Interviewer: The target is a DUF1330 domain-containing protein from Gammaproteobacteria.

Target sequence: MRFEMLVGLNLSNESLYTAYREAMAPLLTAHEGGFGCDFKVSEVLKAPADTGDATSINRVFTIYFASEQQKDAFFNHEAYQAIKAEYFEKSVNSTTIIASYFNTN

Starting nanobody, numbered sequentially: EVQLVESGGGLVQAGGSLRLFCAASGFTVSDYFTAWLRQAPGKRREWVALILKSGKTLYADSVKDRFTISRDNAKNTVSLQMNSLKPEDTAIYFCARGVGYDSALWGQGTQVTVSS

Structure prediction before any mutation:
């Protein structure tokens, strides 16, 4: 059973976002994490409630971890925070966590 | 072909030093970040050090002030200087970079053994 999040992003810079994905991948793998699906969004027809900029989502993916504890360890890791500051924050206008759940994969 | 190869491991007494090397081929090392990770027997792989494209370096708390990551663009290598080694530093050391979304390119690793 693994912990998953369905996430929507409003990307402003695809090159920097790609660099972010490449930079985080070794750390993500060390936390037994990965991406499940990954989509470019052509149009938002209806947005989730209470999600500010959800009508401007242009990327949707799932990200998973072996446990919620591994998810917390990853996102709180100082190496991740440095990667986020250098790449993610400069390439993403907004983040929407659409759902969090446990999956039996 | 795109490849990372680690070297420089060995047996050393506690308090000693080693320098590990990560040689890149098939790509320019400065176009990517590079990480060092390690795996002790029976444990999961843990992050040790990172050098970003900008040259900014980061270290795990357990190795801070003892280990130094650096990049030699002329030799297309990344190195890890390990000082004041402890028995708990015993592990296979891997260098890695990201590939695509959630993949990493790894070397085969180099063994570091620190005796007390």
């Amino acid at each position: 059973m693994r912990f998953e999040m369905l996430v929507g992003l409003n990307l402003s810079n695809e090159s920097l976002y790609t660099a972010y994905r490449e930079a985080m991948a070794p750390l993500l793998t060390a936390h037994e994490g990965g991406f499940g699906c990954d989509f470019k969004v052509s149009e938002v027809l209806k947005a989730p409630a209470d999600t500010g900029d959800a009508t401007s989502i242009n990327r949707v993916f799932t990200i998973y971890f072996a446990s919620e504890q591994q998810k917390d360890a990853f996102f709180n890791h100082e190496a991740y925070q440095a990667i986020k500051a250098e790449y993610f924050e400069k390439s993403v206008n907004s983040t929407t966590i659409i759902a969090s759940y446990f999956n039996t994969n | 072909e795109v490849q990372l190869v680690e070297s420089g491991g060995g047996l050393v007494q506690a308090g000693g030093s080693l320098r590990l090397f990560c040689a890149a081929s098939g790509f320019t090392v400065s176009d990517y970040f590079t990480a060092w990770l390690r795996q002790a027997p029976g444990k999961r792989r843990e992050w040790v050090a990172l050098i970003l494209k900008s040259g900014k370096t980061l270290y795990a708390d357990s190795v801070k002030d003892r280990f130094t990551i650096s990049r030699d663009n002329a030799k297309n290598t990344v190195s890890l200087q390990m000082n004041s080694l402890k028995p708990e530093d015993t592990a296979i050391y891997f260098c890695a970079r990201g590939v695509g979304y959630d993949s990493a390119l790894w070397g085969q690793g180099t063994q570091v053994t620190v005796s007390s």

Designer: All structures here are modeled, so every effect on binding is a prediction, not a measurement.

Interviewer: The first mutant combines L52F in the binder's CDR2 with G98R in CDR3. What do the original residues touch?

Designer: Leu52 grazes target Ile83 and Glu86, and Gly98 lies lightly against target Glu22, Ala25 and Pro26. The pair is predicted to destabilize the complex. The mutant has no reliable placement, so its contacts are unknown and neither mutation can be singled out.

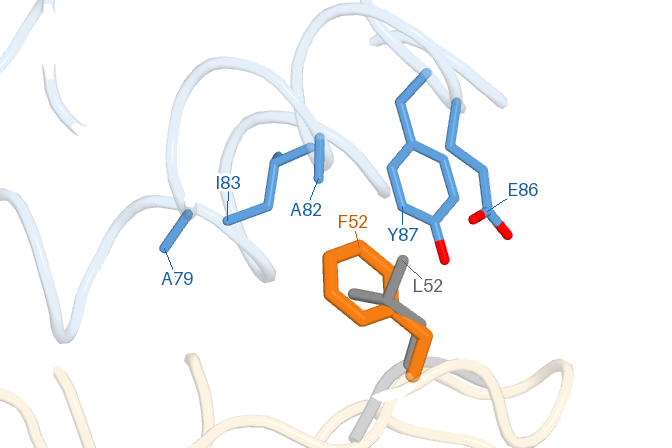
L52F laid onto the earlier design's pose near target Ile83 and Glu86, with the old side chain gray, the new one orange and target residues blue. Dashes in these pictures mark polar contacts in a single prediction; only those that persist from model to model count as bonds in the text.

Interviewer: What about Y101E in CDR3?

Designer: Tyr101 only brushes target Arg21, Ala25, Phe35, Asp38 and Arg59. The mutant is expected to be a stronger binder and becomes the running best. Glu101 forms a salt bridge with target Arg59, hydrogen bonds to Thr18 and makes a backbone hydrogen bond with Arg21. These links probably outweigh the like charge of nearby target Asp38.

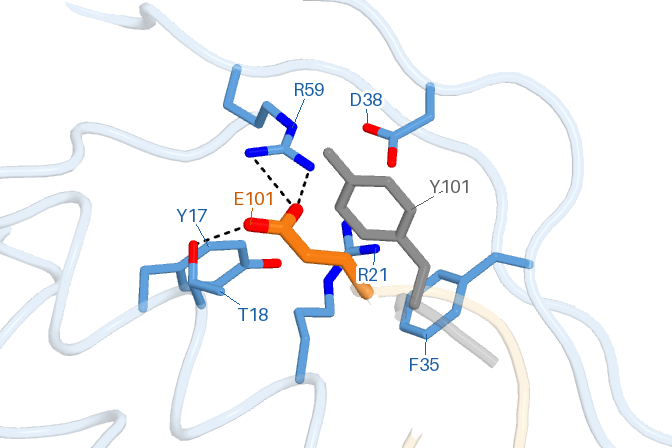
Y101E with target Thr18, Arg21, Asp38 and Arg59.

Interviewer: Next come S54Y in CDR2 and R97Y in CDR3.

Designer: Ser54 skims target Glu86, and Arg97 skims target Pro26. Together they give a predicted loss. Neither tyrosine makes more than glancing contact. Binder Leu50 gains contact with target Ile83, but binder Gly98 loses its backbone hydrogen bond to target Glu22, which may contribute.

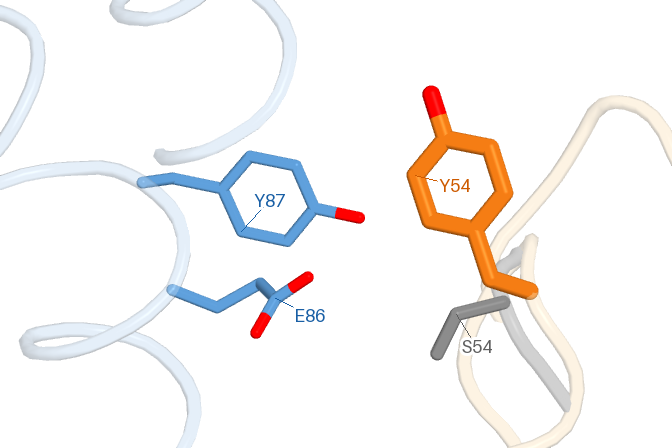
S54Y with target Glu86 and Tyr87.

Interviewer: And A96M, at the base of CDR3?

Designer: Ala96 rests against target Pro26. Methionine makes a far poorer predicted binder, with no dependable docking arrangement. A methyl group may be about all this spot can hold.

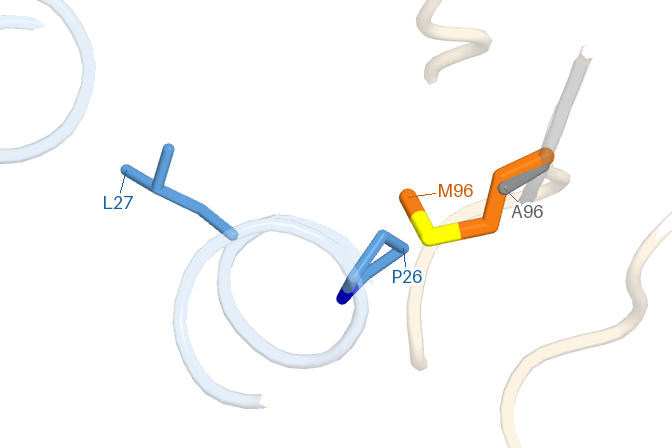
A96M laid onto the earlier design's pose, with target Pro26 and Leu27.

Interviewer: What happens with E101T?

Designer: Glu101 holds target Thr18, Arg21 and Arg59 through polar links. Replacing it is predicted to destabilize the complex. Threonine still leans on Arg21, but the salt bridge and hydrogen bonds disappear, as does binder Gly98's backbone bond to target Glu22. Those losses plausibly outweigh an added contact between binder Leu50 and target Ile83.

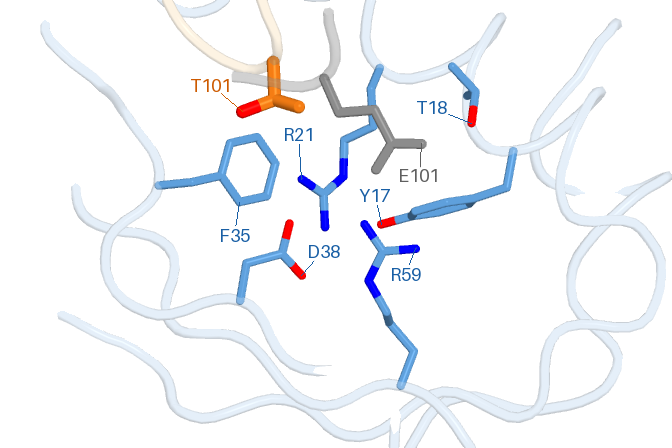
E101T with target Thr18, Arg21 and Arg59.

Interviewer: How does L50Y in CDR2 fare?

Designer: Leu50 sits against target Ala79. Predicted binding is essentially unchanged, so leucine stays. Tyrosine contacts target Ala23 and Ile83 and hydrogen bonds to the Ala23 backbone, while binder Asp61 gains a backbone hydrogen bond with target Glu78. Extra contacts do not necessarily add up to a benefit.

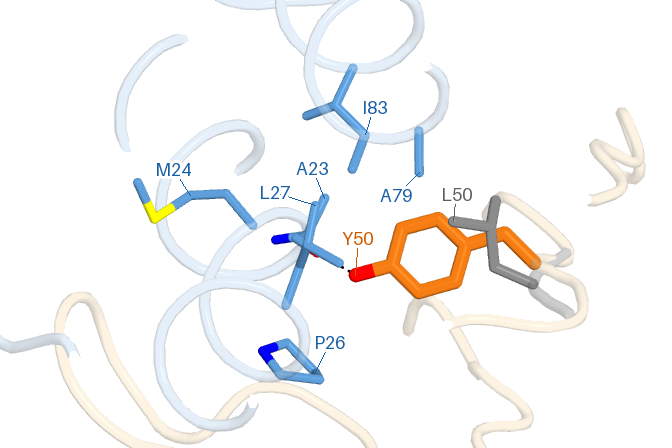
L50Y with target Ala23, Ala79 and Ile83.

Interviewer: Now two mutations in CDR1, Y32H and F33H.

Designer: Tyr32 lies against target Glu22, and Phe33 against target Glu22, Ala23 and Pro26. This is a predicted gain, and both histidines join the running best. His32 only grazes Glu22. His33 keeps Glu22 and Ala23, reaches target Tyr87 and hydrogen bonds to the backbone of target Ala19, which phenylalanine's ring cannot do. Binder Leu50 also meets target Ile83. The new bond is an appealing explanation, but neither mutation is tested alone.

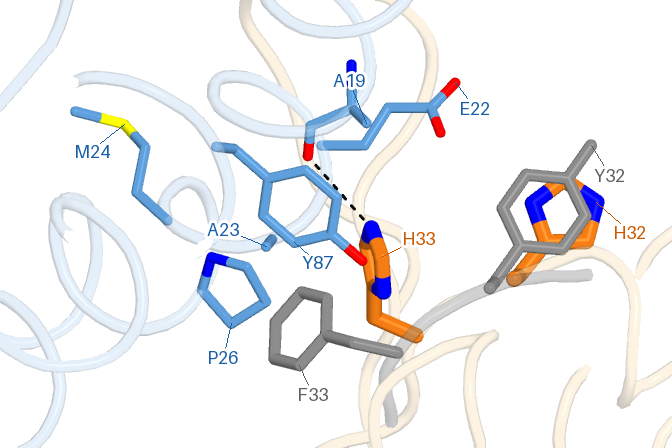
F33H and Y32H with target Ala19, Glu22, Ala23 and Tyr87.

Interviewer: Suppose L52F is paired with G98I.

Designer: Leu52 now nestles against target Glu86 and Tyr87, while Gly98 still skims target Glu22, Ala25 and Pro26. The mutant is expected to be a much weaker binder, and its position on the target is uncertain. Added bulk at either site could be responsible.

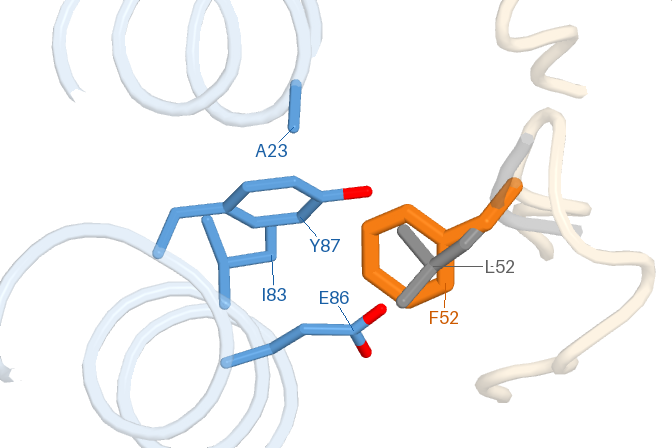
L52F with target Ile83, Glu86 and Tyr87.

Interviewer: What of Y59E in CDR2 together with E101G?

Designer: Tyr59 brushes target Glu78, and Glu101 has its links to target Thr18, Arg21 and Arg59. The predicted result is about level, and neither mutation is kept. Glu59 remains peripheral, and Gly101 makes only faint contacts. The contacts don't explain why losing glutamate is tolerated here when the threonine mutant suffers.

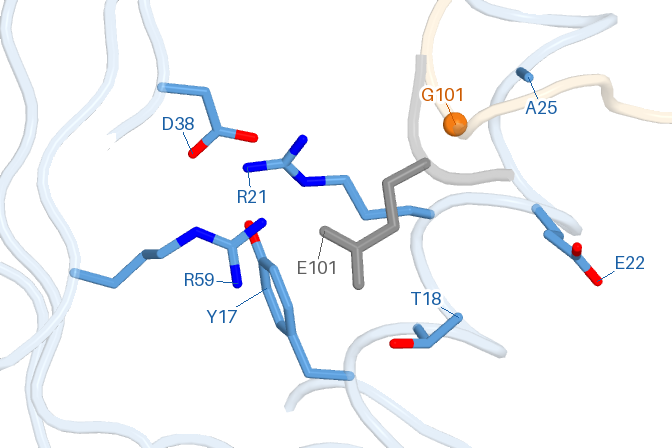
E101G with target Thr18, Arg21 and Arg59.

Interviewer: And G98V by itself?

Designer: Gly98 lies lightly along the target helix at Glu22, Ala25 and Pro26. Valine brings a large predicted loss. It presses against Glu22 and Pro26, and the interface rearranges: binder Leu50, Leu52 and Ala96 lose contacts, while Ser54 and Leu58 gain some. A side chain here probably disturbs the close approach to the helix, which also fits the arginine and isoleucine mutants.

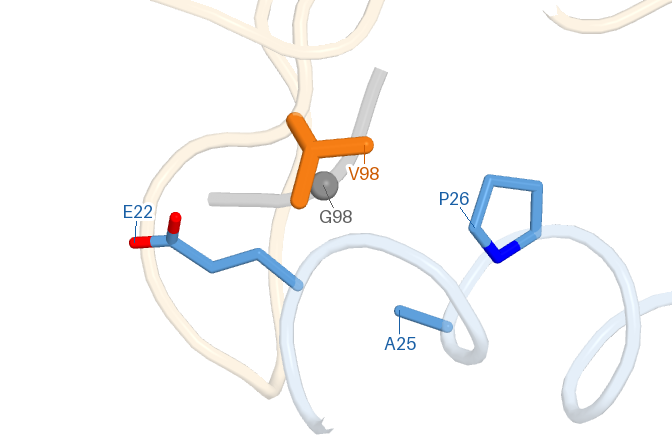
G98V with target Glu22, Ala25 and Pro26.

Interviewer: How about G100L, also in CDR3?

Designer: Gly100 just reaches target Arg21 and Glu22. The mutation is predicted to destabilize the complex greatly. Leucine finds no lasting contact, so a hydrophobic group may be poorly suited to these charged surroundings.

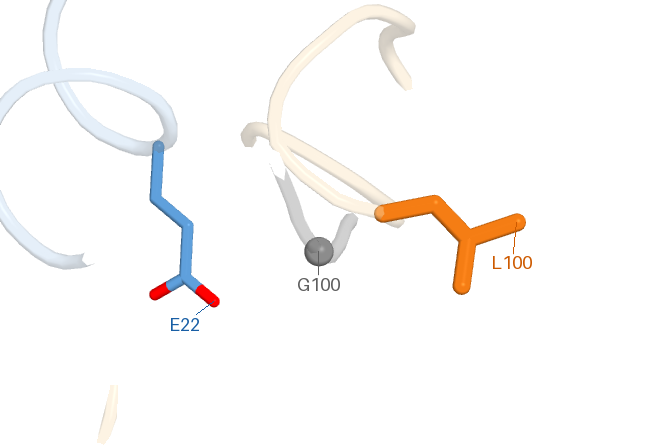
G100L with target Glu22.

Interviewer: What does S103R do in the same loop?

Designer: Ser103 grazes target Ala25. Predicted binding hardly moves, and serine is retained. Arginine also only grazes Ala25, suggesting that this side chain lies mostly outside the interface.

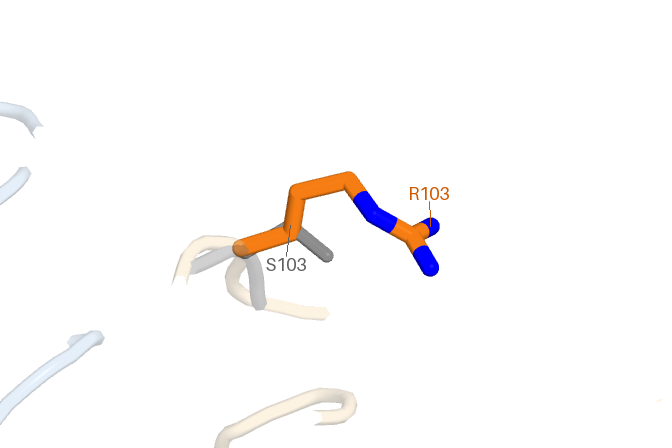
S103R, with no target residue close enough to be drawn.

Interviewer: Back in CDR2, what about S54T?

Designer: Ser54 has just a light contact with target Glu86. The mutant is a better predicted binder and takes over as the running best. Threonine keeps a hydroxyl and adds a methyl group, brushing target Glu86 and Tyr87. Such faint contacts don't clearly explain the gain.

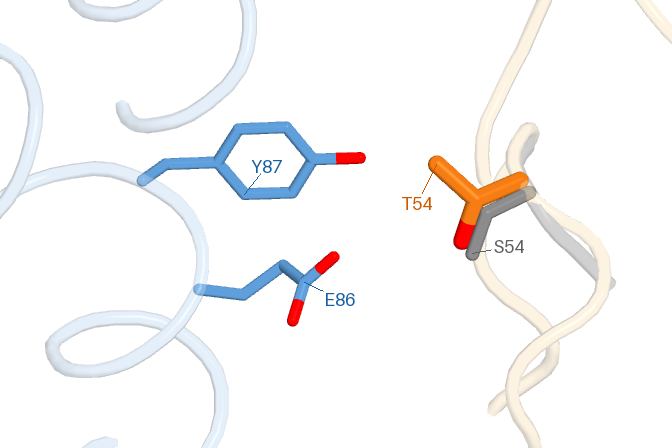
S54T with target Glu86 and Tyr87.

Interviewer: Next, R97Q with G100R.

Designer: Arg97 skims target Pro26, and Gly100 skims target Arg21 and Glu22. The predicted effect is neutral, so the running best stands. Gln97 and Arg100 stay in light contact with Pro26 and Glu22, respectively. Size alone therefore seems not to be leucine's problem at position 100. A flexible, charged chain may be tolerated, although R97Q could be masking a cost.

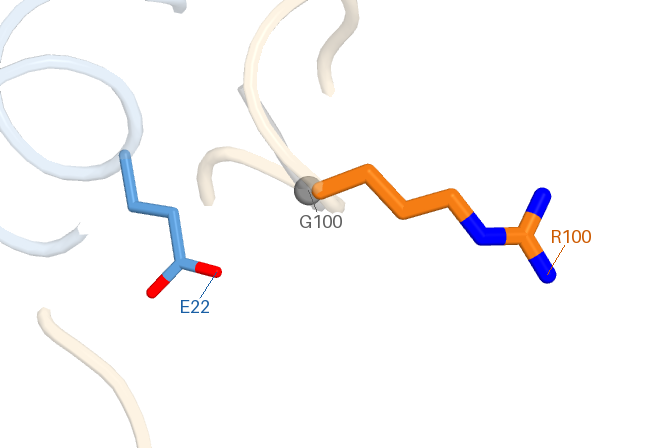
G100R with target Glu22.

Interviewer: And T54Y?

Designer: Thr54 sits at the fringe of target Glu86 and Tyr87. Tyrosine is expected to give a weaker binder. Its ring makes no firmer contact with either, so it seems to add bulk without return, consistent with the earlier S54Y pair.

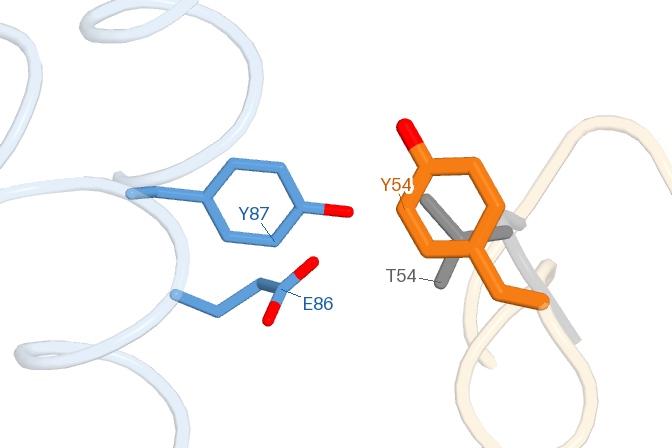
T54Y with target Glu86 and Tyr87.

Interviewer: What if L50V accompanies T54F?

Designer: Leu50 rests on target Ile83, and Thr54 brushes target Glu86 and Tyr87. The predicted loss is large. Val50 has no persistent contact, and Phe54 merely grazes Tyr87. Binder Trp47 and Asp61 let go of target Glu78, and binder Leu52 leaves Glu86. Valine may be too short and the ring unhelpful, but their effects can't be separated.

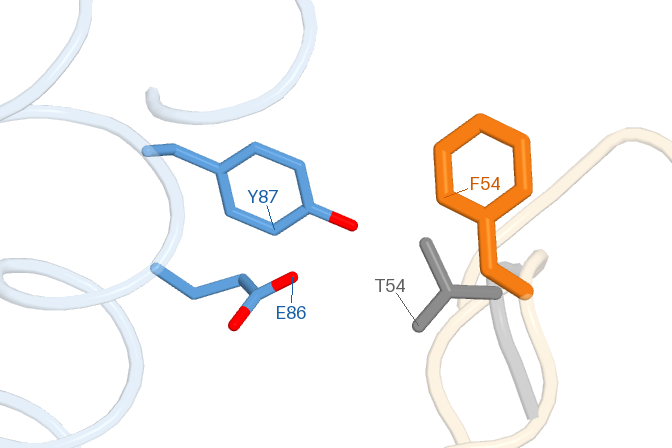
T54F with target Glu86 and Tyr87.

Interviewer: How does A104L in CDR3 turn out?

Designer: Ala104 touches target Pro26. Leucine is predicted to stabilize the complex and enters the running best. It spreads across target Ala25, Pro26 and Thr29, while binder Ala35 and Leu37 close in on Pro26 and binder Arg44 settles against target Glu32. Better hydrophobic packing probably outweighs what is lost: binder Lys56's salt bridge to target Glu86, and the contacts of binder Trp47 and Asp61 with target Glu78.

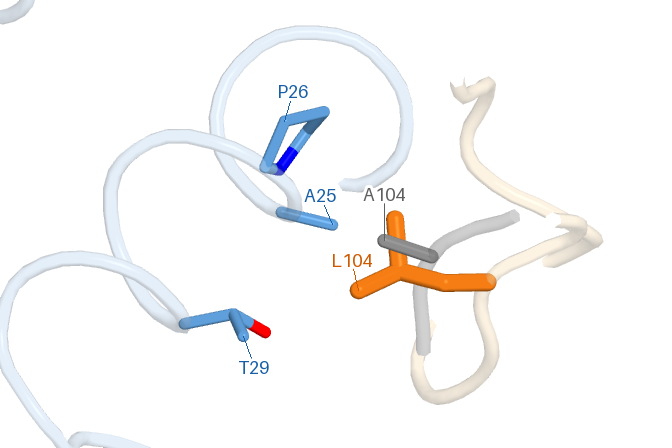
A104L with target Ala25, Pro26 and Thr29.

Interviewer: What about L58I in CDR2 with G98K?

Designer: Leu58 lies against target Ala79 and Ala82, and Gly98 skims target Glu22 and Ala25. This is a far poorer predicted binder, with no trustworthy bound arrangement. Lysine is a suspect, given the other mutants at position 98, but this pair alone can't establish that.

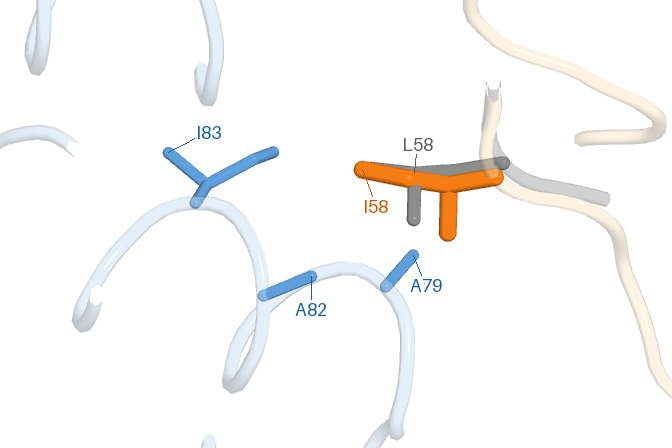
L58I with target Ala79, Ala82 and Ile83.

Interviewer: And L58I alone?

Designer: Starting from the same leucine contacts with target Ala79 and Ala82, it gives a predicted loss, so leucine stays. Isoleucine touches both alanines, and binder Lys53 gains contact with target Tyr87. The contacts don't explain the decline, though branching nearer the backbone may fit less well. The steeper drop with G98K suggests that lysine adds its own penalty.

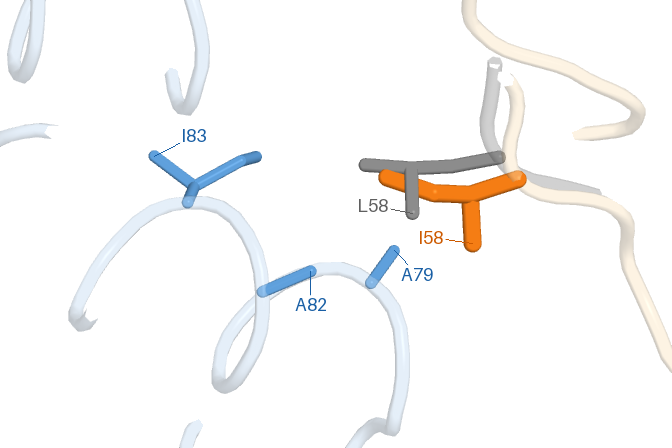
L58I with target Ala79, Ala82 and Ile83.

Interviewer: Which design is best overall?

Designer: The one carrying Y32H, F33H, S54T, Y101E and A104L. It is expected to be a much stronger binder than the start, and its interface is modeled with confidence.

Its sequence is: EVQLVESGGGLVQAGGSLRLFCAASGFTVSDHHTAWLRQAPGKRREWVALILKTGKTLYADSVKDRFTISRDNAKNTVSLQMNSLKPEDTAIYFCARGVGEDSLLWGQGTQVTVSS

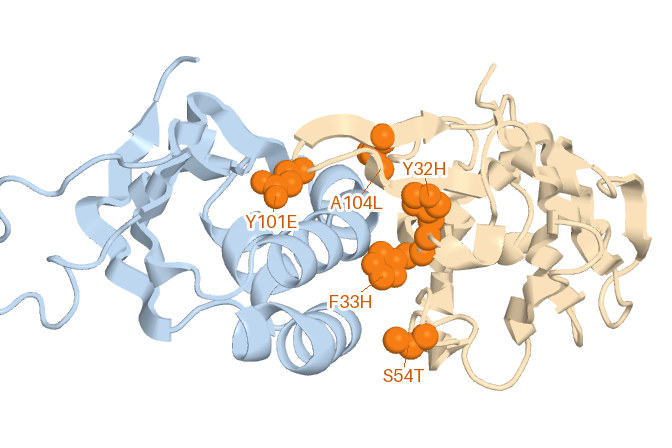
The final complex, with the target pale blue, the binder pale orange and side chains that differ from the start as orange spheres.

Interviewer: So what does this target want from a binder?

Designer: The predictions favor hydrophobic cover around target Pro26, supplied by binder Ala35, Leu37, Trp47 and Leu104, with Trp106 on neighboring target Thr29. They also favor keeping binder leucines 50, 52 and 58 against the target stretch from Ala79 to Tyr87, although tyrosine is tolerated at 50.

Polar links surround that core. Binder Glu101 is favored over tyrosine or threonine near target Thr18, Arg21 and Arg59, though a double mutant with glycine there holds level. Binder His33, introduced with His32, offers a hydrogen bond to the target's Ala19 backbone. In the framework, binder Arg44 and Lys64 form salt bridges with target Glu32 and Glu78, respectively.

Elsewhere, the predictions favor small binder residues: alanine at 96, glycine at 98 and threonine at 54. They argue against methionine at 96, added bulk at 98, aromatic rings at 54, leucine at 100 and isoleucine at 58.